User: What is the target, and where is its site?

Target: MLTAEEMQAMRAMMEKMMMERRIMRCFKDRDVEPSAVSVSWKKASVEMSPEARAETRLLLFHGIQKRPLVKEIVHGMYEREDRWHNRMMELYEQVPMHVLVLTKPRYRDEALRALSRMQLYSANQGIGMILKEREYSFSKQWLDRAGRRSGEIPAAVLHAGWLPEHLLERSAM

Starting binder: MERVKELLEKVRDAGDVDPEDRDEIKELVDELEDEEGMDDLVDLLIDLFFVAAGDVAYTMRMHDAVEEALEELS

Predicted complex (target, then binder):
Amino acid sequence: MLTAEEMQAMRAMMEKMMMERRIMRCFKDRDVEPSAVSVSWKKASVEMSPEARAETRLLLFHGIQKRPLVKEIVHGMYEREDRWHNRMMELYEQVPMHVLVLTKPRYRDEALRALSRMQLYSANQGIGMILKEREYSFSKQWLDRAGRRSGEIPAAVLHAGWLPEHLLERSAM
Amino acid sequence: MERVKELLEKVRDAGDVDPEDRDEIKELVDELEDEEGMDDLVDLLIDLFFVAAGDVAYTMRMHDAVEEALEELS
Repeated sequence: MLTAEEMQAMRAMMEKMMMERRIMRCFKDRDVEPSAVSVSWKKASVEMSPEARAETRLLLFHGIQKRPLVKEIVHGMYEREDRWHNRMMELYEQVPMHVLVLTKPRYRDEALRALSRMQLYSANQGIGMILKEREYSFSKQWLDRAGRRSGEIPAAVLHAGWLPEHLLERSAM
Repeated sequence: MERVKELLEKVRDAGDVDPEDRDEIKELVDELEDEEGMDDLVDLLIDLFFVAAGDVAYTMRMHDAVEEALEELS
């Protein structure tokens, strides 16, 4: 478990890495295996209450399984299948992994705090994660087919990918 | 075309897209979208608009496309 000072130092390092990555930022063209994400989630969720941890689930969309989620997200932003819609589809499909976070409404804030910690732990492991706080419009039918349980809400979506080695070498962490 | 070149040089030199350039990028797309022979450039500009809007990250593929576009415009 990290002290408050260690968490602040890690947050400052993560913010610096994100700024440097912004200059040359890209996820590598490399799949993200689910086990790599699970390690970071296990570390990040340790401080959650047992109830919140038990009720918060991550659905991982990578490889060919990304396409239905990407279509749902992009349709919500650009309903008409015009040129803008098609460009966004291509860009979102290039993201190696999308993570859909499901939890009960009462645990939403606790889950979001855990996801913030997850970003830090994953970056230290070489995986960048971009947390999208915005509300996404998902159809109820799609969420149910994707595996939503009774009472769950889509609390967040993360974009995940391996970070370039030169950013990691500079950090030596 | 001078405005496009200036924008792309700014993006290349910064290695990112300035969020304050979002509206100008949109204007350039609107000006060029119906021009013949401009499809690759317009697609690039749309991608850069999404970066400026915070929807996607600026990628190495976009950077390569920016450099290629600048070479063709010179």

Expert: It is a TIR domain-containing protein from Bacillaceae, possibly just one domain of it. The 74-residue minibinder faces a helical patch around the target's Arg83, Trp84, Arg87 and Leu91, and a nearby stretch from Arg22 to Asp29. All structures and binding effects here are computed predictions, not measurements.

User: What happens in a trial changing the binder's isoleucine 46 to valine and arginine 61 to histidine?

Expert: The pair is predicted to bind much worse, with no reliable pose. In helix 3, Ile46 rests against the target's Arg83, Trp84 and Arg87, which shorter valine may struggle to reach. Arg61, in helix 4, only grazes the target's Gln94. Either mutation could be responsible.

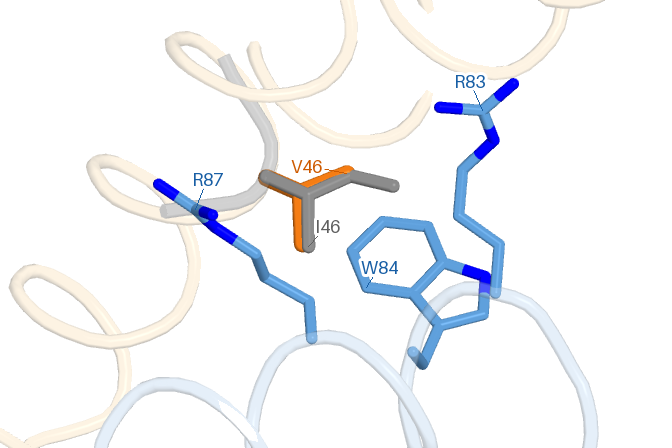
Isoleucine 46 to valine beside Arg83, Trp84 and Arg87, with the old side chain gray, the new orange and target residues blue. These views use one predicted model apiece and draw its polar contacts as dashes; the text counts only contacts that most of the models share.

User: And phenylalanine 50 to methionine with arginine 61 to valine?

Expert: The calculation strongly disfavors this and finds no dependable placement. Phe50, in helix 3, nestles among the target's Tyr78, Trp84, Arg87, Met88 and Leu91. Flexible methionine may replace that flat ring poorly, though position 61 changes too.

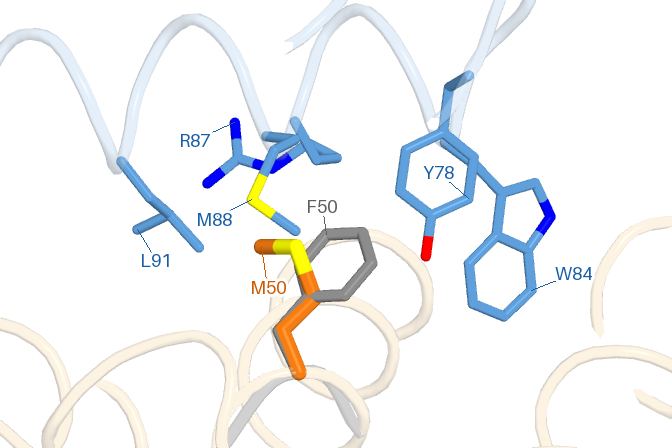
Phenylalanine 50 to methionine, overlaid on the earlier pose, near target Trp84, Met88 and Leu91.

User: What about phenylalanine 49 to tryptophan and aspartate 55 to glutamate?

Expert: This is predicted to bind better and becomes the current lead. Trp49, in helix 3, keeps the contact with the target's Trp84, using a broader ring. Loop residue Glu55 still touches the target's Met88 and adds hydrogen bonds to Tyr92 and Lys132. Either gain might outweigh the lost salt bridge between binder Asp16 and target Arg22.

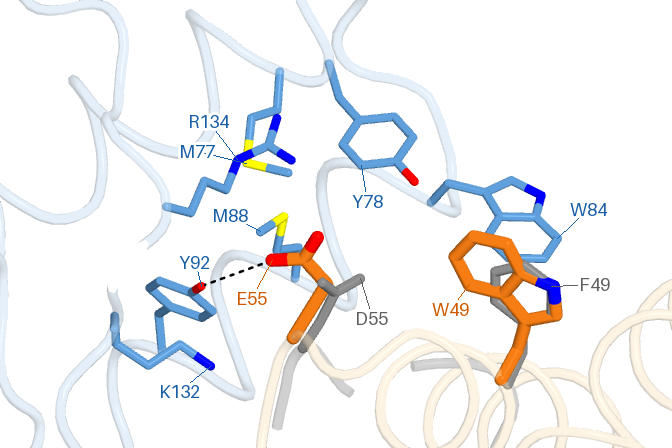
Phenylalanine 49 to tryptophan and aspartate 55 to glutamate, with target Trp84, Met88, Tyr92 and Lys132.

User: Alanine 57 to tyrosine, plus arginine 61 to threonine?

Expert: Predicted binding is far worse. Tyr57, in the loop, reaches the target's Arg22 and Ile130, which alanine hardly approaches, but the binder shifts and several loop hydrogen bonds vanish. Threonine also forfeits the salt bridge that Arg61 makes with the target's Asp29 in the current lead.

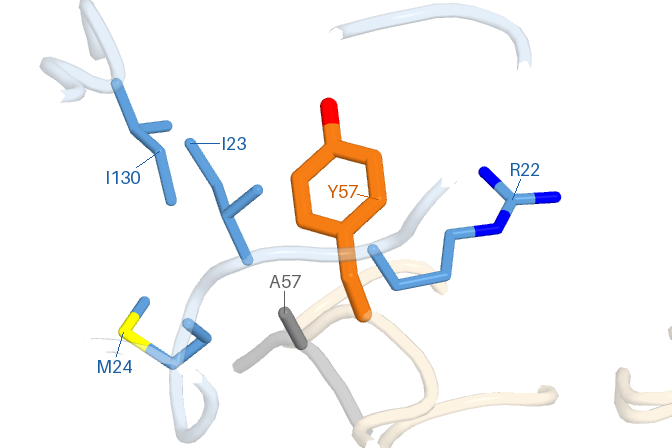
Alanine 57 to tyrosine near target Arg22 and Ile130.

User: How do alanine 14 to isoleucine and aspartate 39 to asparagine fare?

Expert: The prediction is essentially unchanged, so the current lead stays. Position 14, in helix 1, has little target contact either way. In helix 3, Asn39 trades a salt bridge with the target's Arg83 for a hydrogen bond, suggesting that a neutral polar group suffices.

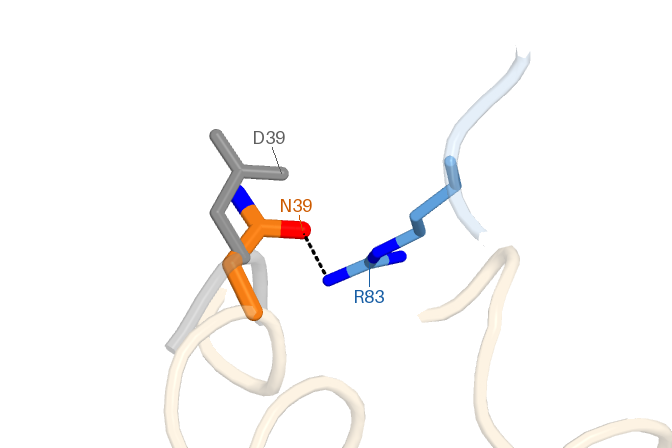
Aspartate 39 to asparagine beside target Arg83.

User: Tryptophan 49 to tyrosine with arginine 61 to glutamate?

Expert: These are heavily disfavored by the calculation, leaving the pose uncertain. Glutamate could repel the target's Asp29, which arginine attracts. Tyrosine offers the target's Trp84 a smaller ring, but so does the starting phenylalanine, so size alone seems an incomplete explanation.

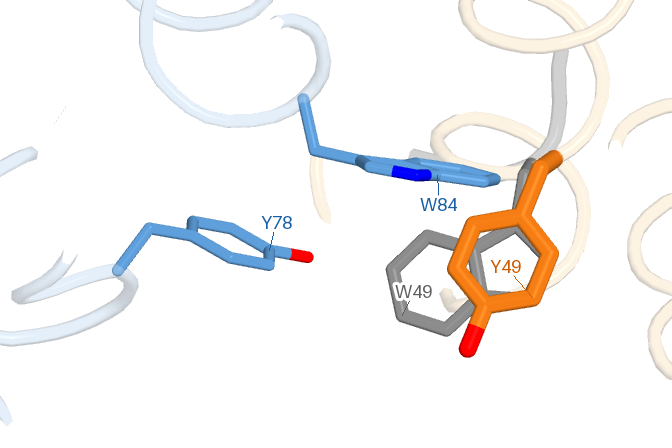
Tryptophan 49 to tyrosine near target Tyr78 and Trp84.

User: What of aspartate 43 to glutamine and isoleucine 46 to tryptophan, both in helix 3?

Expert: The design is predicted to bind far worse. Gln43 loses the salt bridge to the target's Arg83, and Trp46 touches Trp84 but neither flanking arginine. The binder shifts, perhaps to fit the bulky ring, and its Lys26 and Val29 leave the target's Trp84.

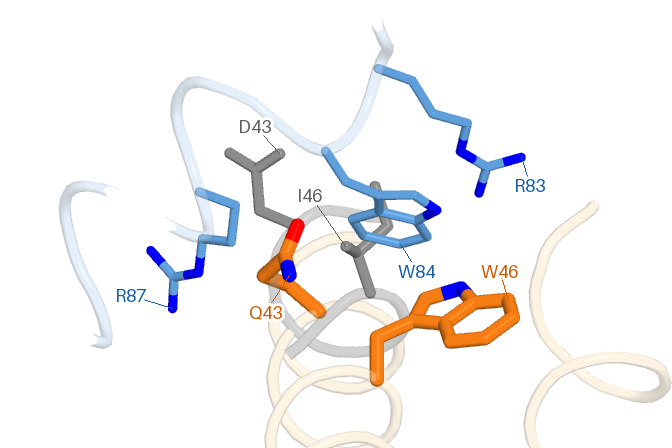
Aspartate 43 to glutamine and isoleucine 46 to tryptophan, with target Arg83, Trp84 and Arg87.

User: Aspartate 47 to glutamate and methionine 60 to phenylalanine?

Expert: The calculation strongly disfavors them. Glu47, in helix 3, preserves the salt bridge to the target's Arg87, but Phe60, in helix 4, mostly loses methionine's contact with the target's Cys26. The pose moves, separating binder Arg61 from target Asp29. Keeping the charge at 47 seems insufficient for this pair.

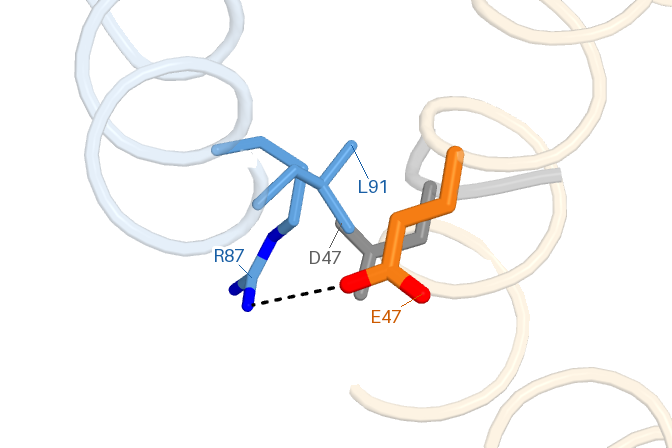
Aspartate 47 to glutamate beside target Arg87 and Leu91.

User: And valine 42 to asparagine with glutamate 55 to aspartate?

Expert: Much worse binding is predicted, without a trustworthy pose. Val42, in helix 3, gives the target's Arg83 a nonpolar surface that asparagine lacks. Shortening Glu55 may cost its hydrogen bonds, although the starting design docks with aspartate there.

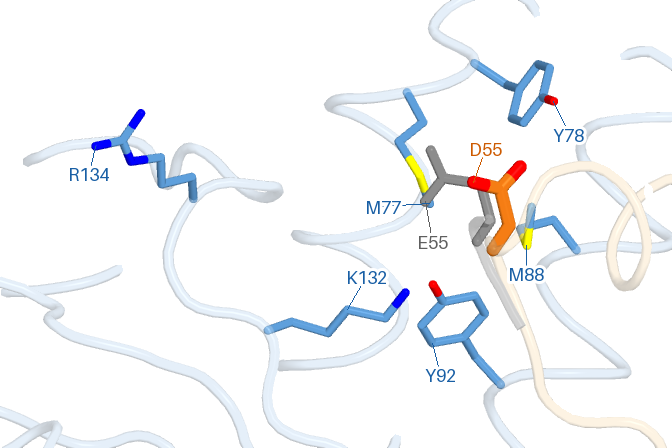
Glutamate 55 to aspartate near target Met88, Tyr92 and Lys132.

User: Aspartate 47 to proline and tryptophan 49 to leucine?

Expert: This trial is sharply disfavored by the calculation, and no clear pose emerges. Proline cannot pair with the target's Arg87 and may kink helix 3, while leucine removes the ring facing the target's Trp84.

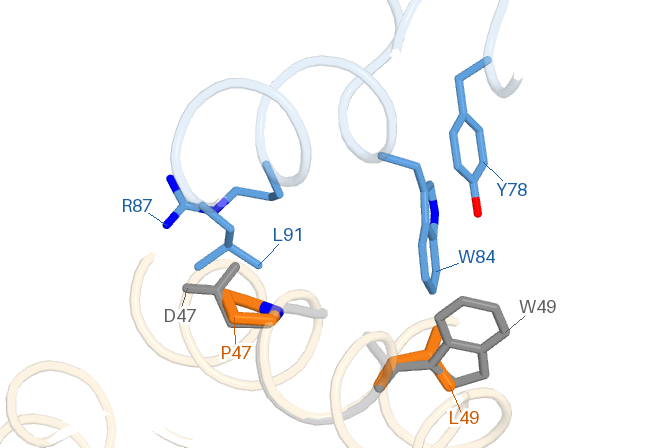
Aspartate 47 to proline and tryptophan 49 to leucine, overlaid on the earlier pose, with target Trp84 and Arg87.

User: What about phenylalanine 50 to methionine with methionine 62 to isoleucine?

Expert: They are predicted to bind much worse, with no settled arrangement. Branched isoleucine in helix 4 might disturb the contact Met62 makes with the target's Leu91. Both Met50 designs fare badly, suggesting that a ring matters there, though neither isolates it.

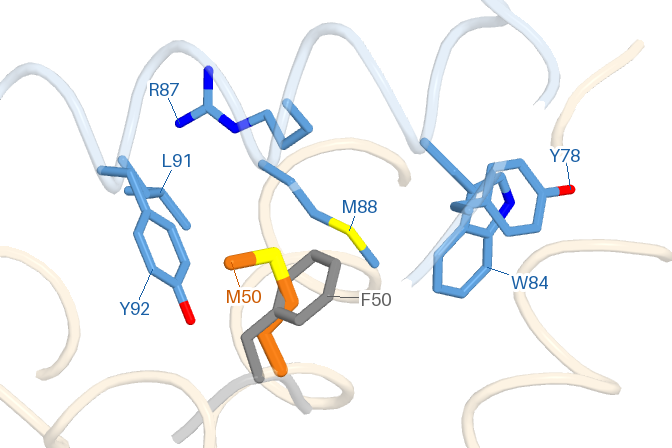
Phenylalanine 50 to methionine among target Trp84, Met88 and Leu91.

User: Aspartate 43 to phenylalanine, plus isoleucine 46 to methionine?

Expert: The calculation strongly disfavors these and cannot place the binder reliably. Phenylalanine removes an acid beside the target's Arg83 and Arg87, and methionine may lack the compact shape that suits Ile46 to its spot against the target's Trp84.

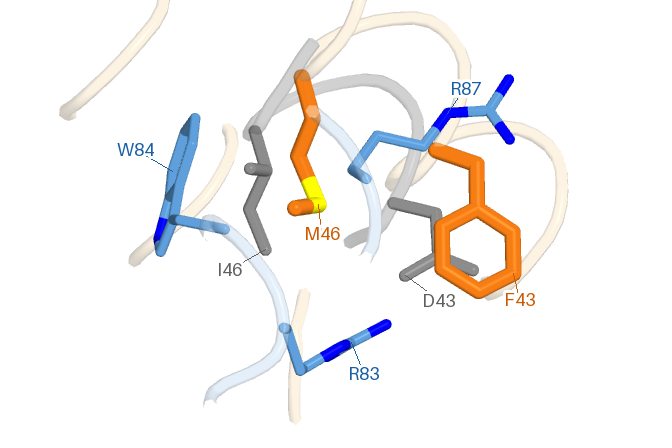
Aspartate 43 to phenylalanine and isoleucine 46 to methionine, with target Arg83, Trp84 and Arg87.

User: Aspartate 47 to glutamate with glutamate 55 to arginine?

Expert: Predicted binding is far worse, and the pose is unresolved. Arginine puts a positive charge near the target's Lys132, where Glu55 forms a hydrogen bond, so repulsion is plausible. Glu47 also appears in an earlier disfavored pair and may contribute.

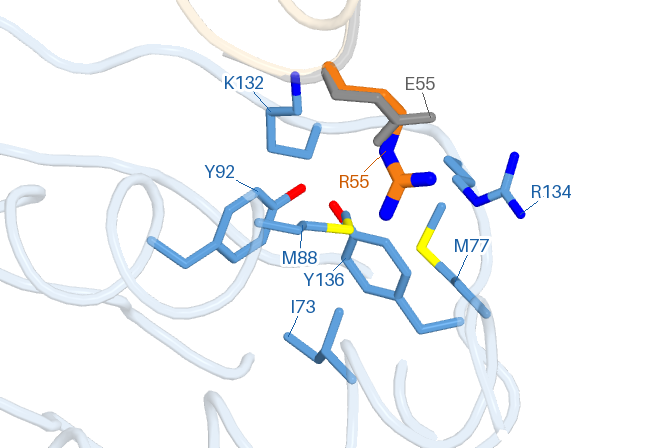
Glutamate 55 to arginine, overlaid on the earlier pose, near target Tyr92, Lys132 and Arg134.

User: How about phenylalanine 50 to tyrosine and tyrosine 58 to arginine?

Expert: This design is predicted to bind much better and becomes the current lead. Tyr50 keeps most of the ring's contacts and adds a hydrogen bond to the target's Trp84 backbone. In the loop, where Tyr58 only skims the target, Arg58 touches its Cys26 and pairs backbone to backbone with Arg25 and Phe27. Binder Asp16 and Asp43 gain salt bridges to target Arg22 and Arg87, respectively, while Glu55 loses some contacts. The credit cannot be divided between the mutations.

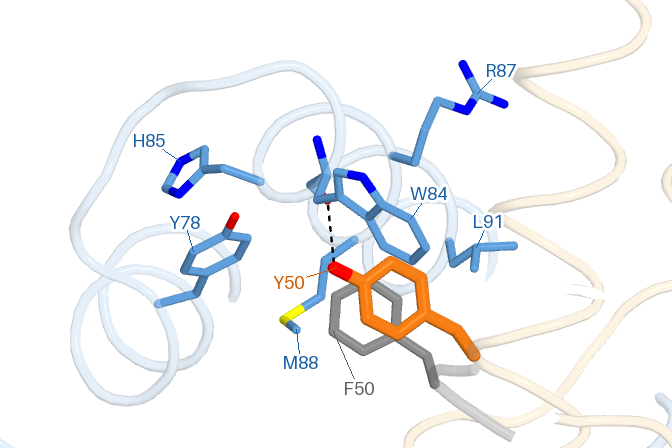
Phenylalanine 50 to tyrosine among target Trp84, Arg87, Met88 and Leu91.

User: Aspartate 16 to tryptophan with methionine 60 to tyrosine?

Expert: The pair is strongly disfavored by the calculation. Loop residue Trp16 lies against the target's Arg21 and Arg22 but gives up the salt bridge. Tyr60 gains a hydrogen bond to the target's His166 while losing the backbone bond to Phe27. The new contacts apparently fail to compensate.

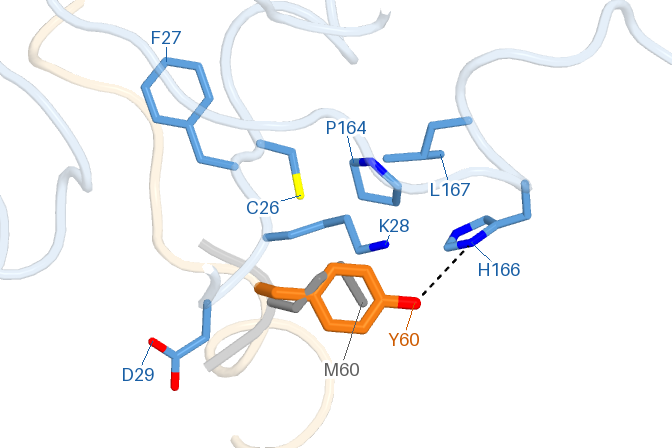
Methionine 60 to tyrosine near target Phe27, Lys28, Pro164 and His166.

User: Which design is best overall, and what does this target want?

Expert: The best carries Trp49, Tyr50, Glu55 and Arg58. It is predicted to bind far better than the start, with a confidently modelled interface.

Final binder: MERVKELLEKVRDAGDVDPEDRDEIKELVDELEDEEGMDDLVDLLIDLWYVAAGEVARTMRMHDAVEEALEELS

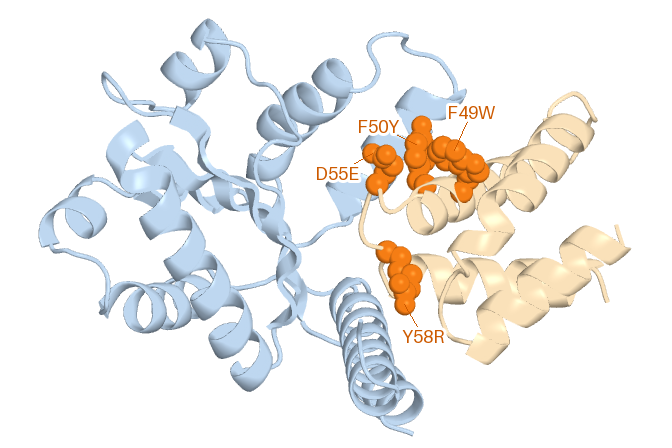
The final complex, with the target pale blue, the binder pale orange and side chains that differ from the start as orange spheres.

The predictions favor a binder whose helix 3 covers the target's Trp84 and its neighbors with isoleucine at 46, tryptophan at 49 and tyrosine at 50. Aspartates at binder positions 16, 43 and 47 meet target arginines, while 39 tolerates asparagine. Favored designs also use glutamate at 55 and a loop backbone pairing at Arg58, with Met60 against the target's Pro164 and His166, and Arg61 facing its Asp29.

The calculations lean against losing the ring at binder position 50, replacing Ile46 or Arg61, removing those three aspartates, and placing aromatics at 57 or 60, proline at 47 or arginine at 55. Since the mutations come in pairs, each individual preference remains an inference.